# Designing a minibinder against RhaS

A tyrosine flanked by a proline and a glutamine marks this site on RhaS, an HTH-type transcriptional activator from Marinomonas spartinae. Around it lies a largely helical surface bearing a second tyrosine and several basic residues. All structures and binding outcomes here come from computation, not experiment.

Target: MGEGSVRVNQVPAVLTLPPVWQVSQVMSQTIMLVKRYIEENYRESINLDSLGGLVGLTRYSLAKQFRQQVGVSPYQYVCLVRIKNAQSLMKQGERPTDIASAVGFFDQSHLAKHFKRLCGVTPSQYREQFCKHV

Starting binder, 74 residues: NRSIKEQVKELMQLLEKNPKDFLEAAEFLADELEMQGGPDNWIRKSFYRIIRLAKAGNFEEVREQLKQILKALQ

The predicted pose of the binder on its target:
């Protein structure tokens, strides 16, 4: 009885981004390191001037290469990682008011805006459809 | 982080050199402004408009809008 989960396919990051496996075929070691850094540090403010310094690129050159190889800008990728982790926290029963700051968004309204943009549904709709649903 | 005024000046220089690179840099700045959170402000709204104009190829109006932002940031 999986009829209630038909809308799950409108949420996957893979459909709104180039397939990760296709991007990684052309992904330089430099961009892989930045991508991993974002994945490990998404809760904090991400400063591309600092990241560029670590890999020997200006912030502009880093952003351009990242978008070419990953398919989205570094900040868009930070947002994607934050939303993916917000979904995980929702499934664990975390309170909506605590999730935004826990994953690095400014507030719940900021999280909701990006959640709707990336997932196609509001956080409340997501919780109703995919969290605590039996 | 560099001030928004300095970033807008850099964008104006880039527009003159390479409009395609301008669009990428403008989208990056818009993403950065969006990641700050909070209510939409006049700068965010201006960059939504600038990106729309740039995608339409209307770089004369883009230049005018950037000048208006710099004037307002004085």
């Amino acid at each position: 009885m999986g009829e209630g989960s038909v809308r799950v396919n409108q949420v996957p990051a893979v459909l709104t981004l180039p397939p990760v496996w296709q991007v990684s075929q052309v992904m330089s070691q430099t961009i892989m390191l930045v991508k991993r850094y974002i994945e490990e540090n998404y809760r904090e403010s991400i400063n591309l001037d600092s990241l560029g310094g670590l890999v020997g690129l200006t912030r502009y050159s880093l952003a351009k290469q990242f978008r070419q190889q990953v398919g989205v800008s570094p900040y868009q990728y930070v947002c994607l990682v934050r939303i993916k982790n917000a979904q995980s926290l929702m499934k664990q029963g975390e309170r909506p008011t605590d999730i935004a700051s826990a994953v690095g968004f400014f507030d719940q309204s900021h999280l909701a805006k990006h959640f709707k943009r990336l997932c196609g549904v509001t956080p409340s709709q997501y919780r109703e459809q995919f969290c605590k649903h039996v | 982080n560099r001030s928004i005024k300095e970033q807008v000046k850099e964008l104006m220089q880039l527009l003159e050199k390479n409009p395609k690179d301008f669009l990428e840099a403008a989208e990056f700045l818009a993403d950065e402004l969006e990641m700050q959170g909070g209510p939409d402000n006049w700068i965010r709204k201006s960059f939504y408009r600038i990106i729309r104009l740039a995608k339409a190829g209307n770089f004369e109006e883009v230049r005018e809008q950037l000048k208006q932002i710099l004037k307002a940031l004085q």

The binder docks mainly through its second helix. Its A25 rests against target Y60, F28 against A63, and D31, E32 and M35 against Y75. Binder D21, E32 and E34 form salt bridges with target K64, R59 and K113, respectively. Each step mutates the current lead and is compared with it.

## Step 1: E34D

E34D leaves predicted binding about the same. The shorter acid in helix 2 keeps the salt bridge to target K113 and the backbone hydrogen bond to H110, while trading packing for hydrogen bonds to H110 and H114. Either carboxylate seems to suit this patch, and E34 stays.

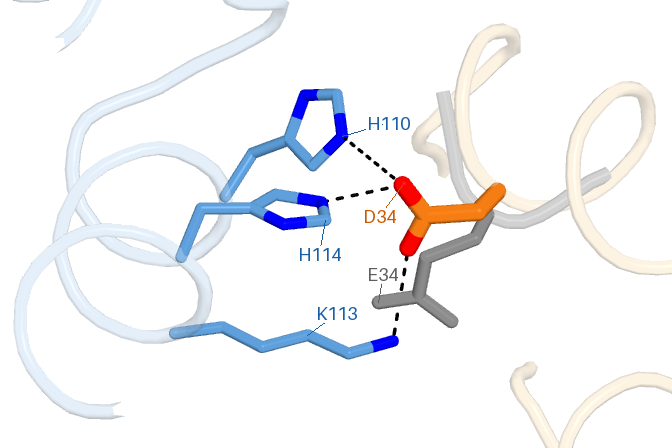
E34D near target H110, K113 and H114, with the old side chain gray, the new one orange and target residues blue. In every panel, a dashed line is a polar contact in that particular model; some don't hold up in repeat predictions, and the text doesn't count them.

## Step 2: E27Y

Predicted affinity falls sharply with E27Y. Binder E27, in helix 2, has no persistent target contact, and the tyrosine variant cannot be placed reliably. Losing an acid near a basic surface may matter, but the contacts offer no explanation.

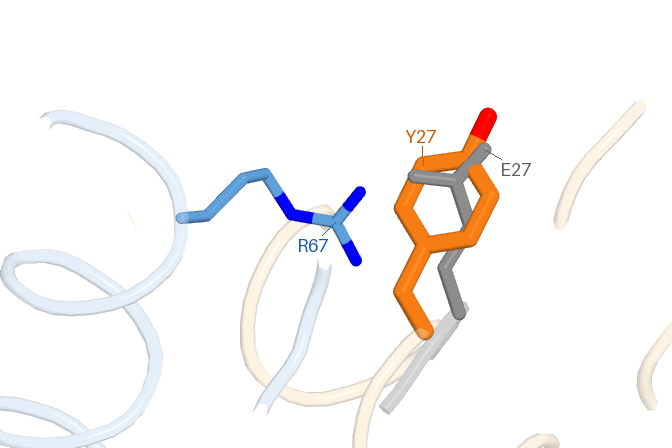
E27Y with target R67.

## Step 3: E24K

E24K is predicted to bind worse. The original helix 2 glutamate only grazes target K64. A lysine could repel that residue, though the variant's docking is too uncertain to confirm this.

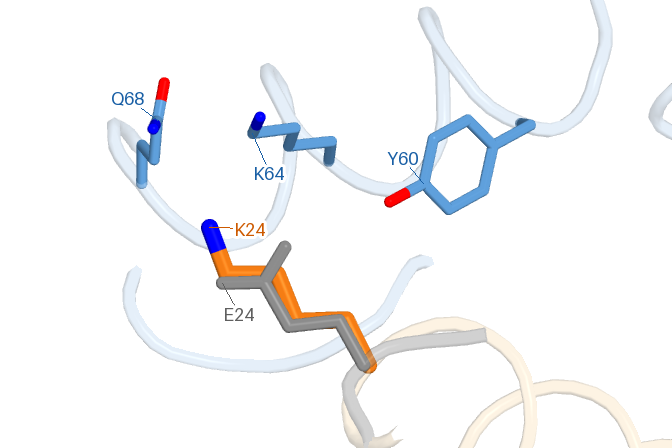
E24K, overlaid on the earlier design's pose, with target Y60, K64 and Q68.

## Step 4: D31H

D31H is computed to be unfavorable. Binder D31 hydrogen-bonds to target S73 and lies against Y75, whereas the histidine variant has no dependable pose. A bulkier, largely neutral ring may substitute poorly for the carboxylate.

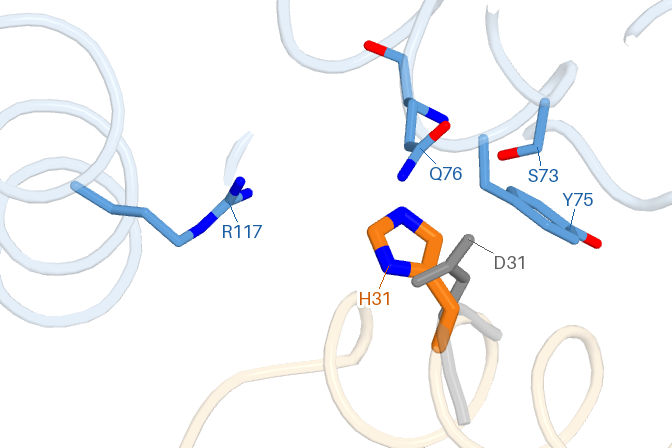
D31H with target S73, Y75, Q76 and R117.

## Step 5: E24R

E24R scores below the current lead. As with lysine, the light contact with target K64 gives way to an uncertain pose. Both results suggest that positive charge is unwelcome here.

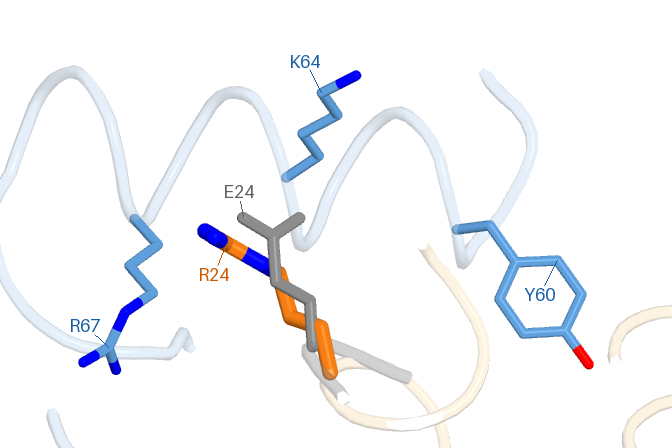
E24R with target Y60, K64 and R67.

## Step 6: N1Q

N1Q makes no appreciable difference to predicted affinity. Either amide at the binder's N-terminus just brushes target N47 and D49, so the extra length appears to add little. N1 stays.

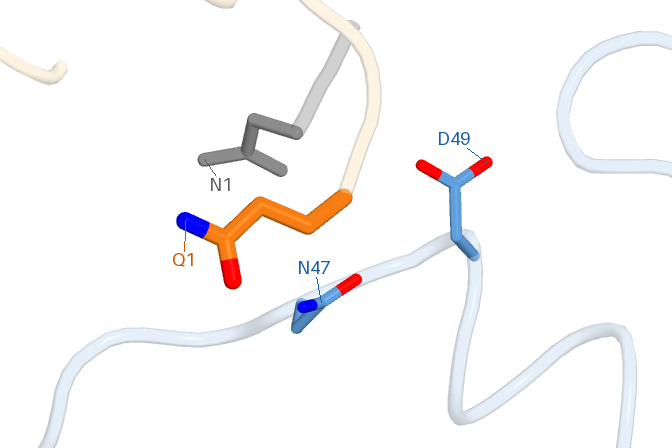
N1Q with target N47 and D49.

## Step 7: L14I

L14I is predicted to boost binding and becomes the current lead. In helix 1, leucine hardly reaches target Y60, while isoleucine settles against it. That closer fit plausibly outweighs the loss of the hydrogen bond from binder E32 to target Y75.

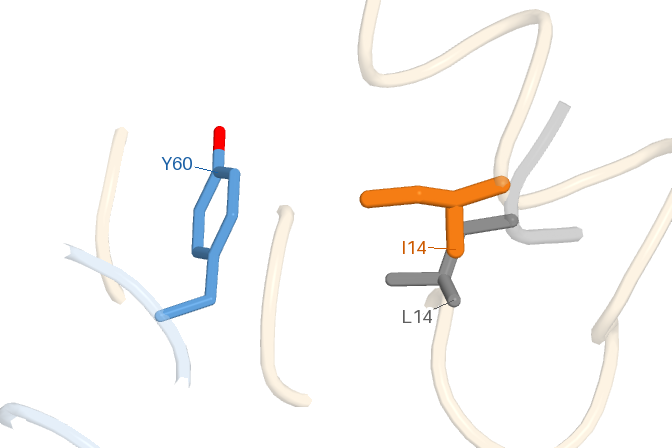
L14I with target Y60.

## Step 8: Q7D/E24R

Predicted affinity falls with Q7D/E24R. In helix 1, D7 turns a hydrogen bond to target R59 into a salt bridge, and binder E10 gains one too. However, R24 puts positive charge against target K64, and binder E27 loses the salt bridge it makes to R67 in the current lead. Given step 5, R24 is the likelier culprit, although Q7D is never tested alone.

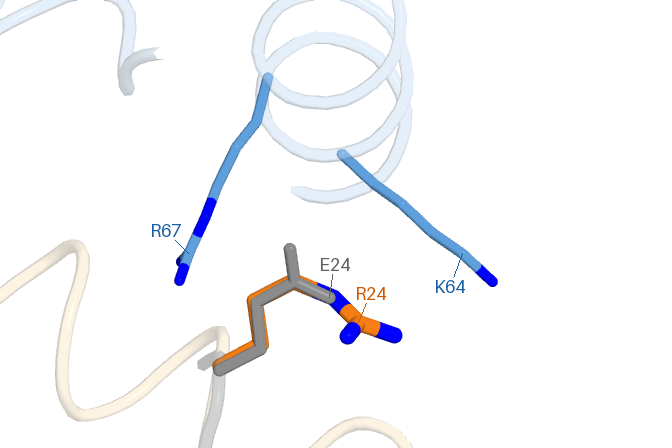
E24R with target K64 and R67.

## Step 9: F28I/L29D

F28I/L29D is predicted to bind better, and both helix 2 mutations carry forward. Binder F28 spreads across target A63, K64, R67 and S73, while the smaller isoleucine keeps only A63. L29 has no lasting contact, but D29 forms a salt bridge with target R59 and both hydrogen-bonds to and lies against Y60.

Binder E32 also regains its hydrogen bond to target Y75, although the salt bridges from binder D21 and E27 disappear. An acid suits the arginine and tyrosine pair, but the two mutations cannot be credited separately.

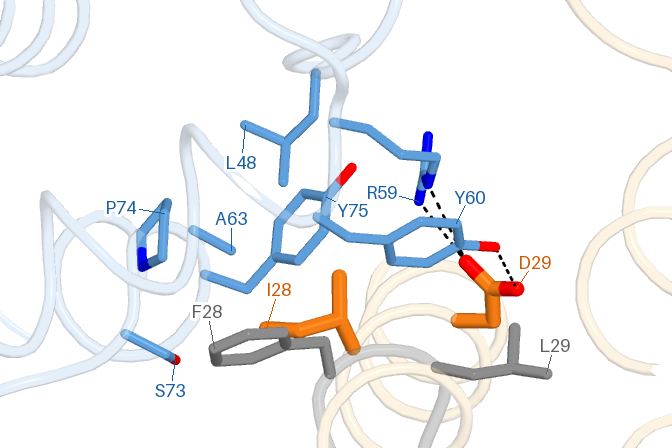
F28I/L29D with target residues including R59, Y60 and A63.

## Step 10: I14L/I28V/D29P/E34R

I14L/I28V/D29P/E34R scores far below the current lead. Binder L14 loses target Y60, and V28 shifts from A63 to Y60. P29 gives up the salt bridge to target R59 and the hydrogen bond to Y60, and proline may also distort helix 2. R34 loses the salt bridge to target K113 and approaches the like-charged R117. Any of these could contribute.

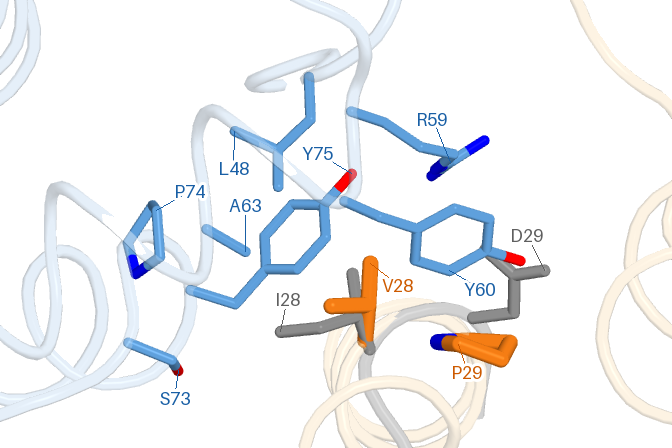
I28V/D29P with target residues including R59, Y60 and A63.

## Step 11: I28F/M35Q

I28F/M35Q is predicted to diminish binding. The restored binder F28 reaches beyond target A63 to L48, R59, Y60, P74 and Y75, so broader contact does not guarantee a better prediction. Near the end of helix 2, Q35 keeps methionine's contact with target Y75 but exchanges V78 and C79 for a hydrogen bond to R82. This step alone cannot assign the loss.

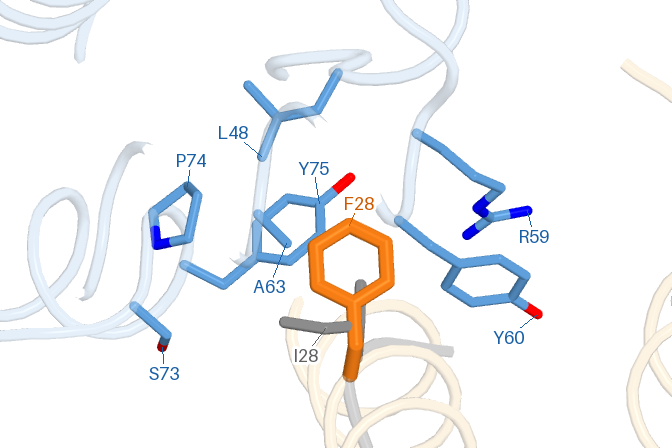
I28F with target residues including L48, Y60, A63 and Y75.

## Step 12: Q7N/E24M/D31E/M35Q

Predicted affinity rises with Q7N/E24M/D31E/M35Q, which becomes the current lead. Binder position 7 stays peripheral. Uncharged M24 lies along target K64, which E24 only skims, and binder D21 recovers its salt bridge to that lysine. The longer E31 keeps target Y75 and adds hydrogen bonds to S73 and Q76, while Q35 again bonds to R82.

No single mutation is isolated. Still, Q35 is compatible with a predicted gain, which points tentatively to F28 as the liability in step 11.

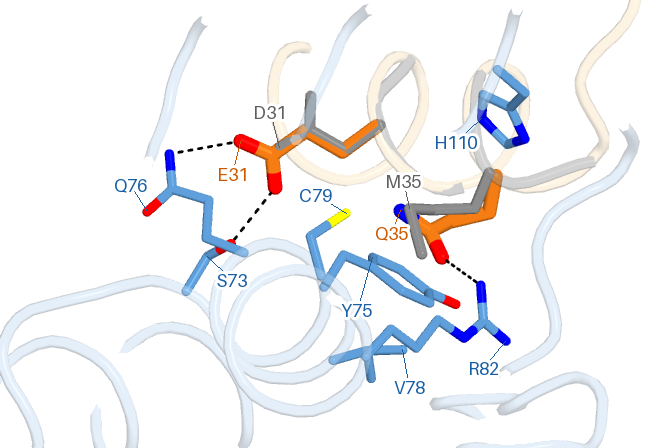
D31E/M35Q with target residues including S73, Y75, Q76 and R82.

## Step 13: Q36E

Q36E is computed to be strongly unfavorable. At the end of helix 2, glutamine glances off target F106, and glutamate makes similarly faint contact with F106 and H110. These contacts do not account for so large a drop, but evidently an added acid is not always helpful.

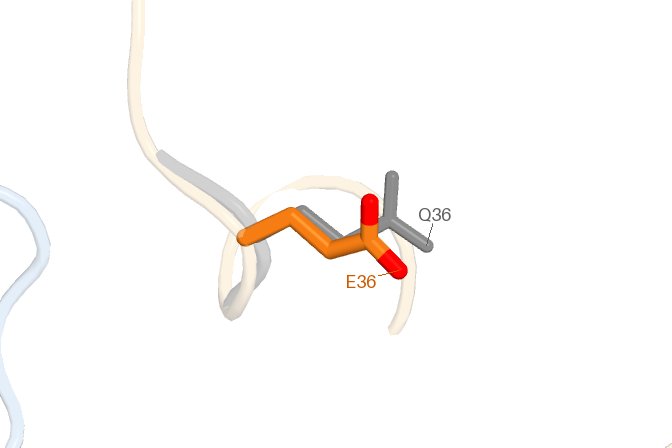
Q36E, with no target residue close enough to be drawn.

## Step 14: M24V/Q35R

M24V/Q35R is predicted to bind much worse. The short valine loses target K64. R35 stays against target Y75 but abandons R82, possibly through repulsion, and hydrogen-bonds to S45 and the I46 backbone instead. Binder E32 and E34 also lose hydrogen bonds to target Y75, H110 and H114. Either mutation could be responsible.

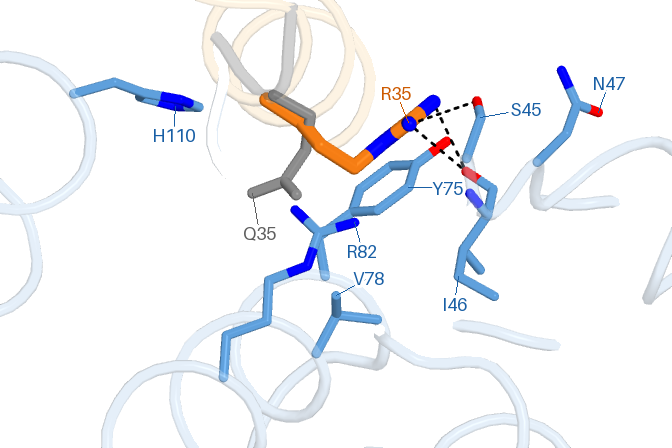
Q35R with target residues including S45, I46, Y75 and R82.

## Step 15: E10Q/A25V/E31Y/G37A

With E10Q/A25V/E31Y/G37A, predicted affinity drops steeply. In the current lead, binder E10 and A25 touch target Y60, E31 bonds to S73 and Q76, and the loop residue G37 lies at the fringe of F106 and H110. The variant yields no trustworthy arrangement, so crowding by V25 or Y31 is only a guess.

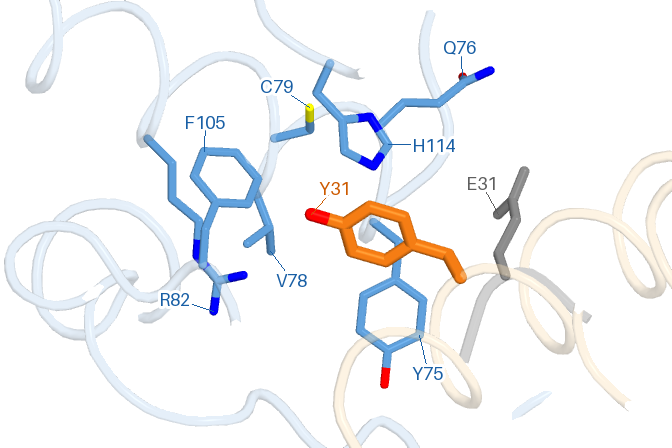
E31Y with target residues including Y75, Q76 and C79.

## Step 16: I14E

I14E scores about level with the current lead, so isoleucine stays. Glutamate still lies against target Y60, suggesting that reaching the ring matters more than being hydrophobic. Meanwhile, binder E10 leaves target Y60 and replaces binder E32 in a salt bridge with R59.

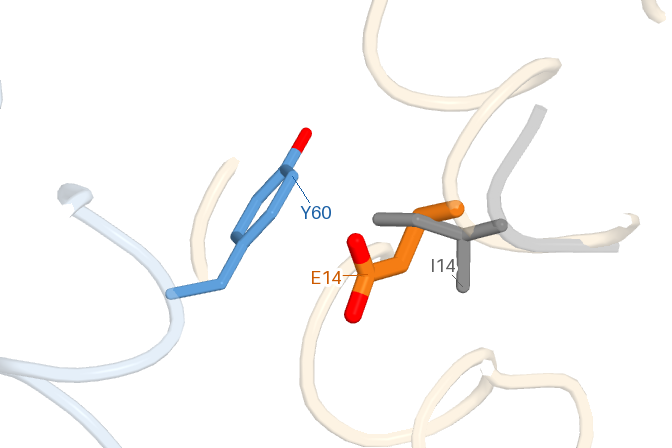
I14E with target Y60.

## The final design

The best design is the one from step 12, carrying Q7N/L14I/E24M/F28I/L29D/D31E/M35Q. It is predicted to bind far better than the start, with a confidently modelled interface.

Final binder: NRSIKENVKELMQILEKNPKDFLMAAEIDAEELEQQGGPDNWIRKSFYRIIRLAKAGNFEEVREQLKQILKALQ

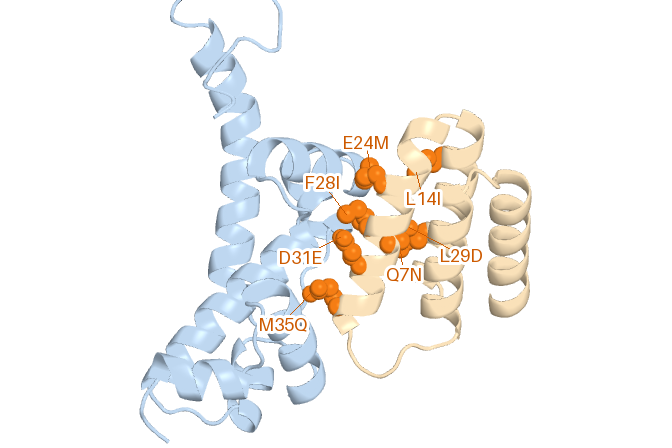
The final complex, with the target pale blue, the binder pale orange and side chains that differ from the start as orange spheres.

## What this target wants

The predictions favor a binder that covers both target tyrosines and offers acids to the nearby basic residues. Binder E10, I14, A25 and D29 surround target Y60, and at position 14 isoleucine is preferred to leucine, with glutamate tolerated. Binder E31, E32 and Q35 surround target Y75, with E31 hydrogen-bonding to S73 and Q76, and Q35 to R82.

Acids at binder positions 29 and 32 meet target R59, while one at 34, of either length, meets K113 and the neighboring histidines. Target K64 pairs with binder D21 and the long, uncharged M24, and compact I28 covers target A63. Support for the residues at 24, 28, 29, 31 and 35 comes from combined mutations.

The predictions disfavor positive charge at binder position 24, tyrosine at 27, histidine at 31 and glutamate at 36. Proline at 29, tyrosine at 31, arginine at 34 or 35, and a return to phenylalanine at 28 are also suspect, though each is tested only alongside other changes.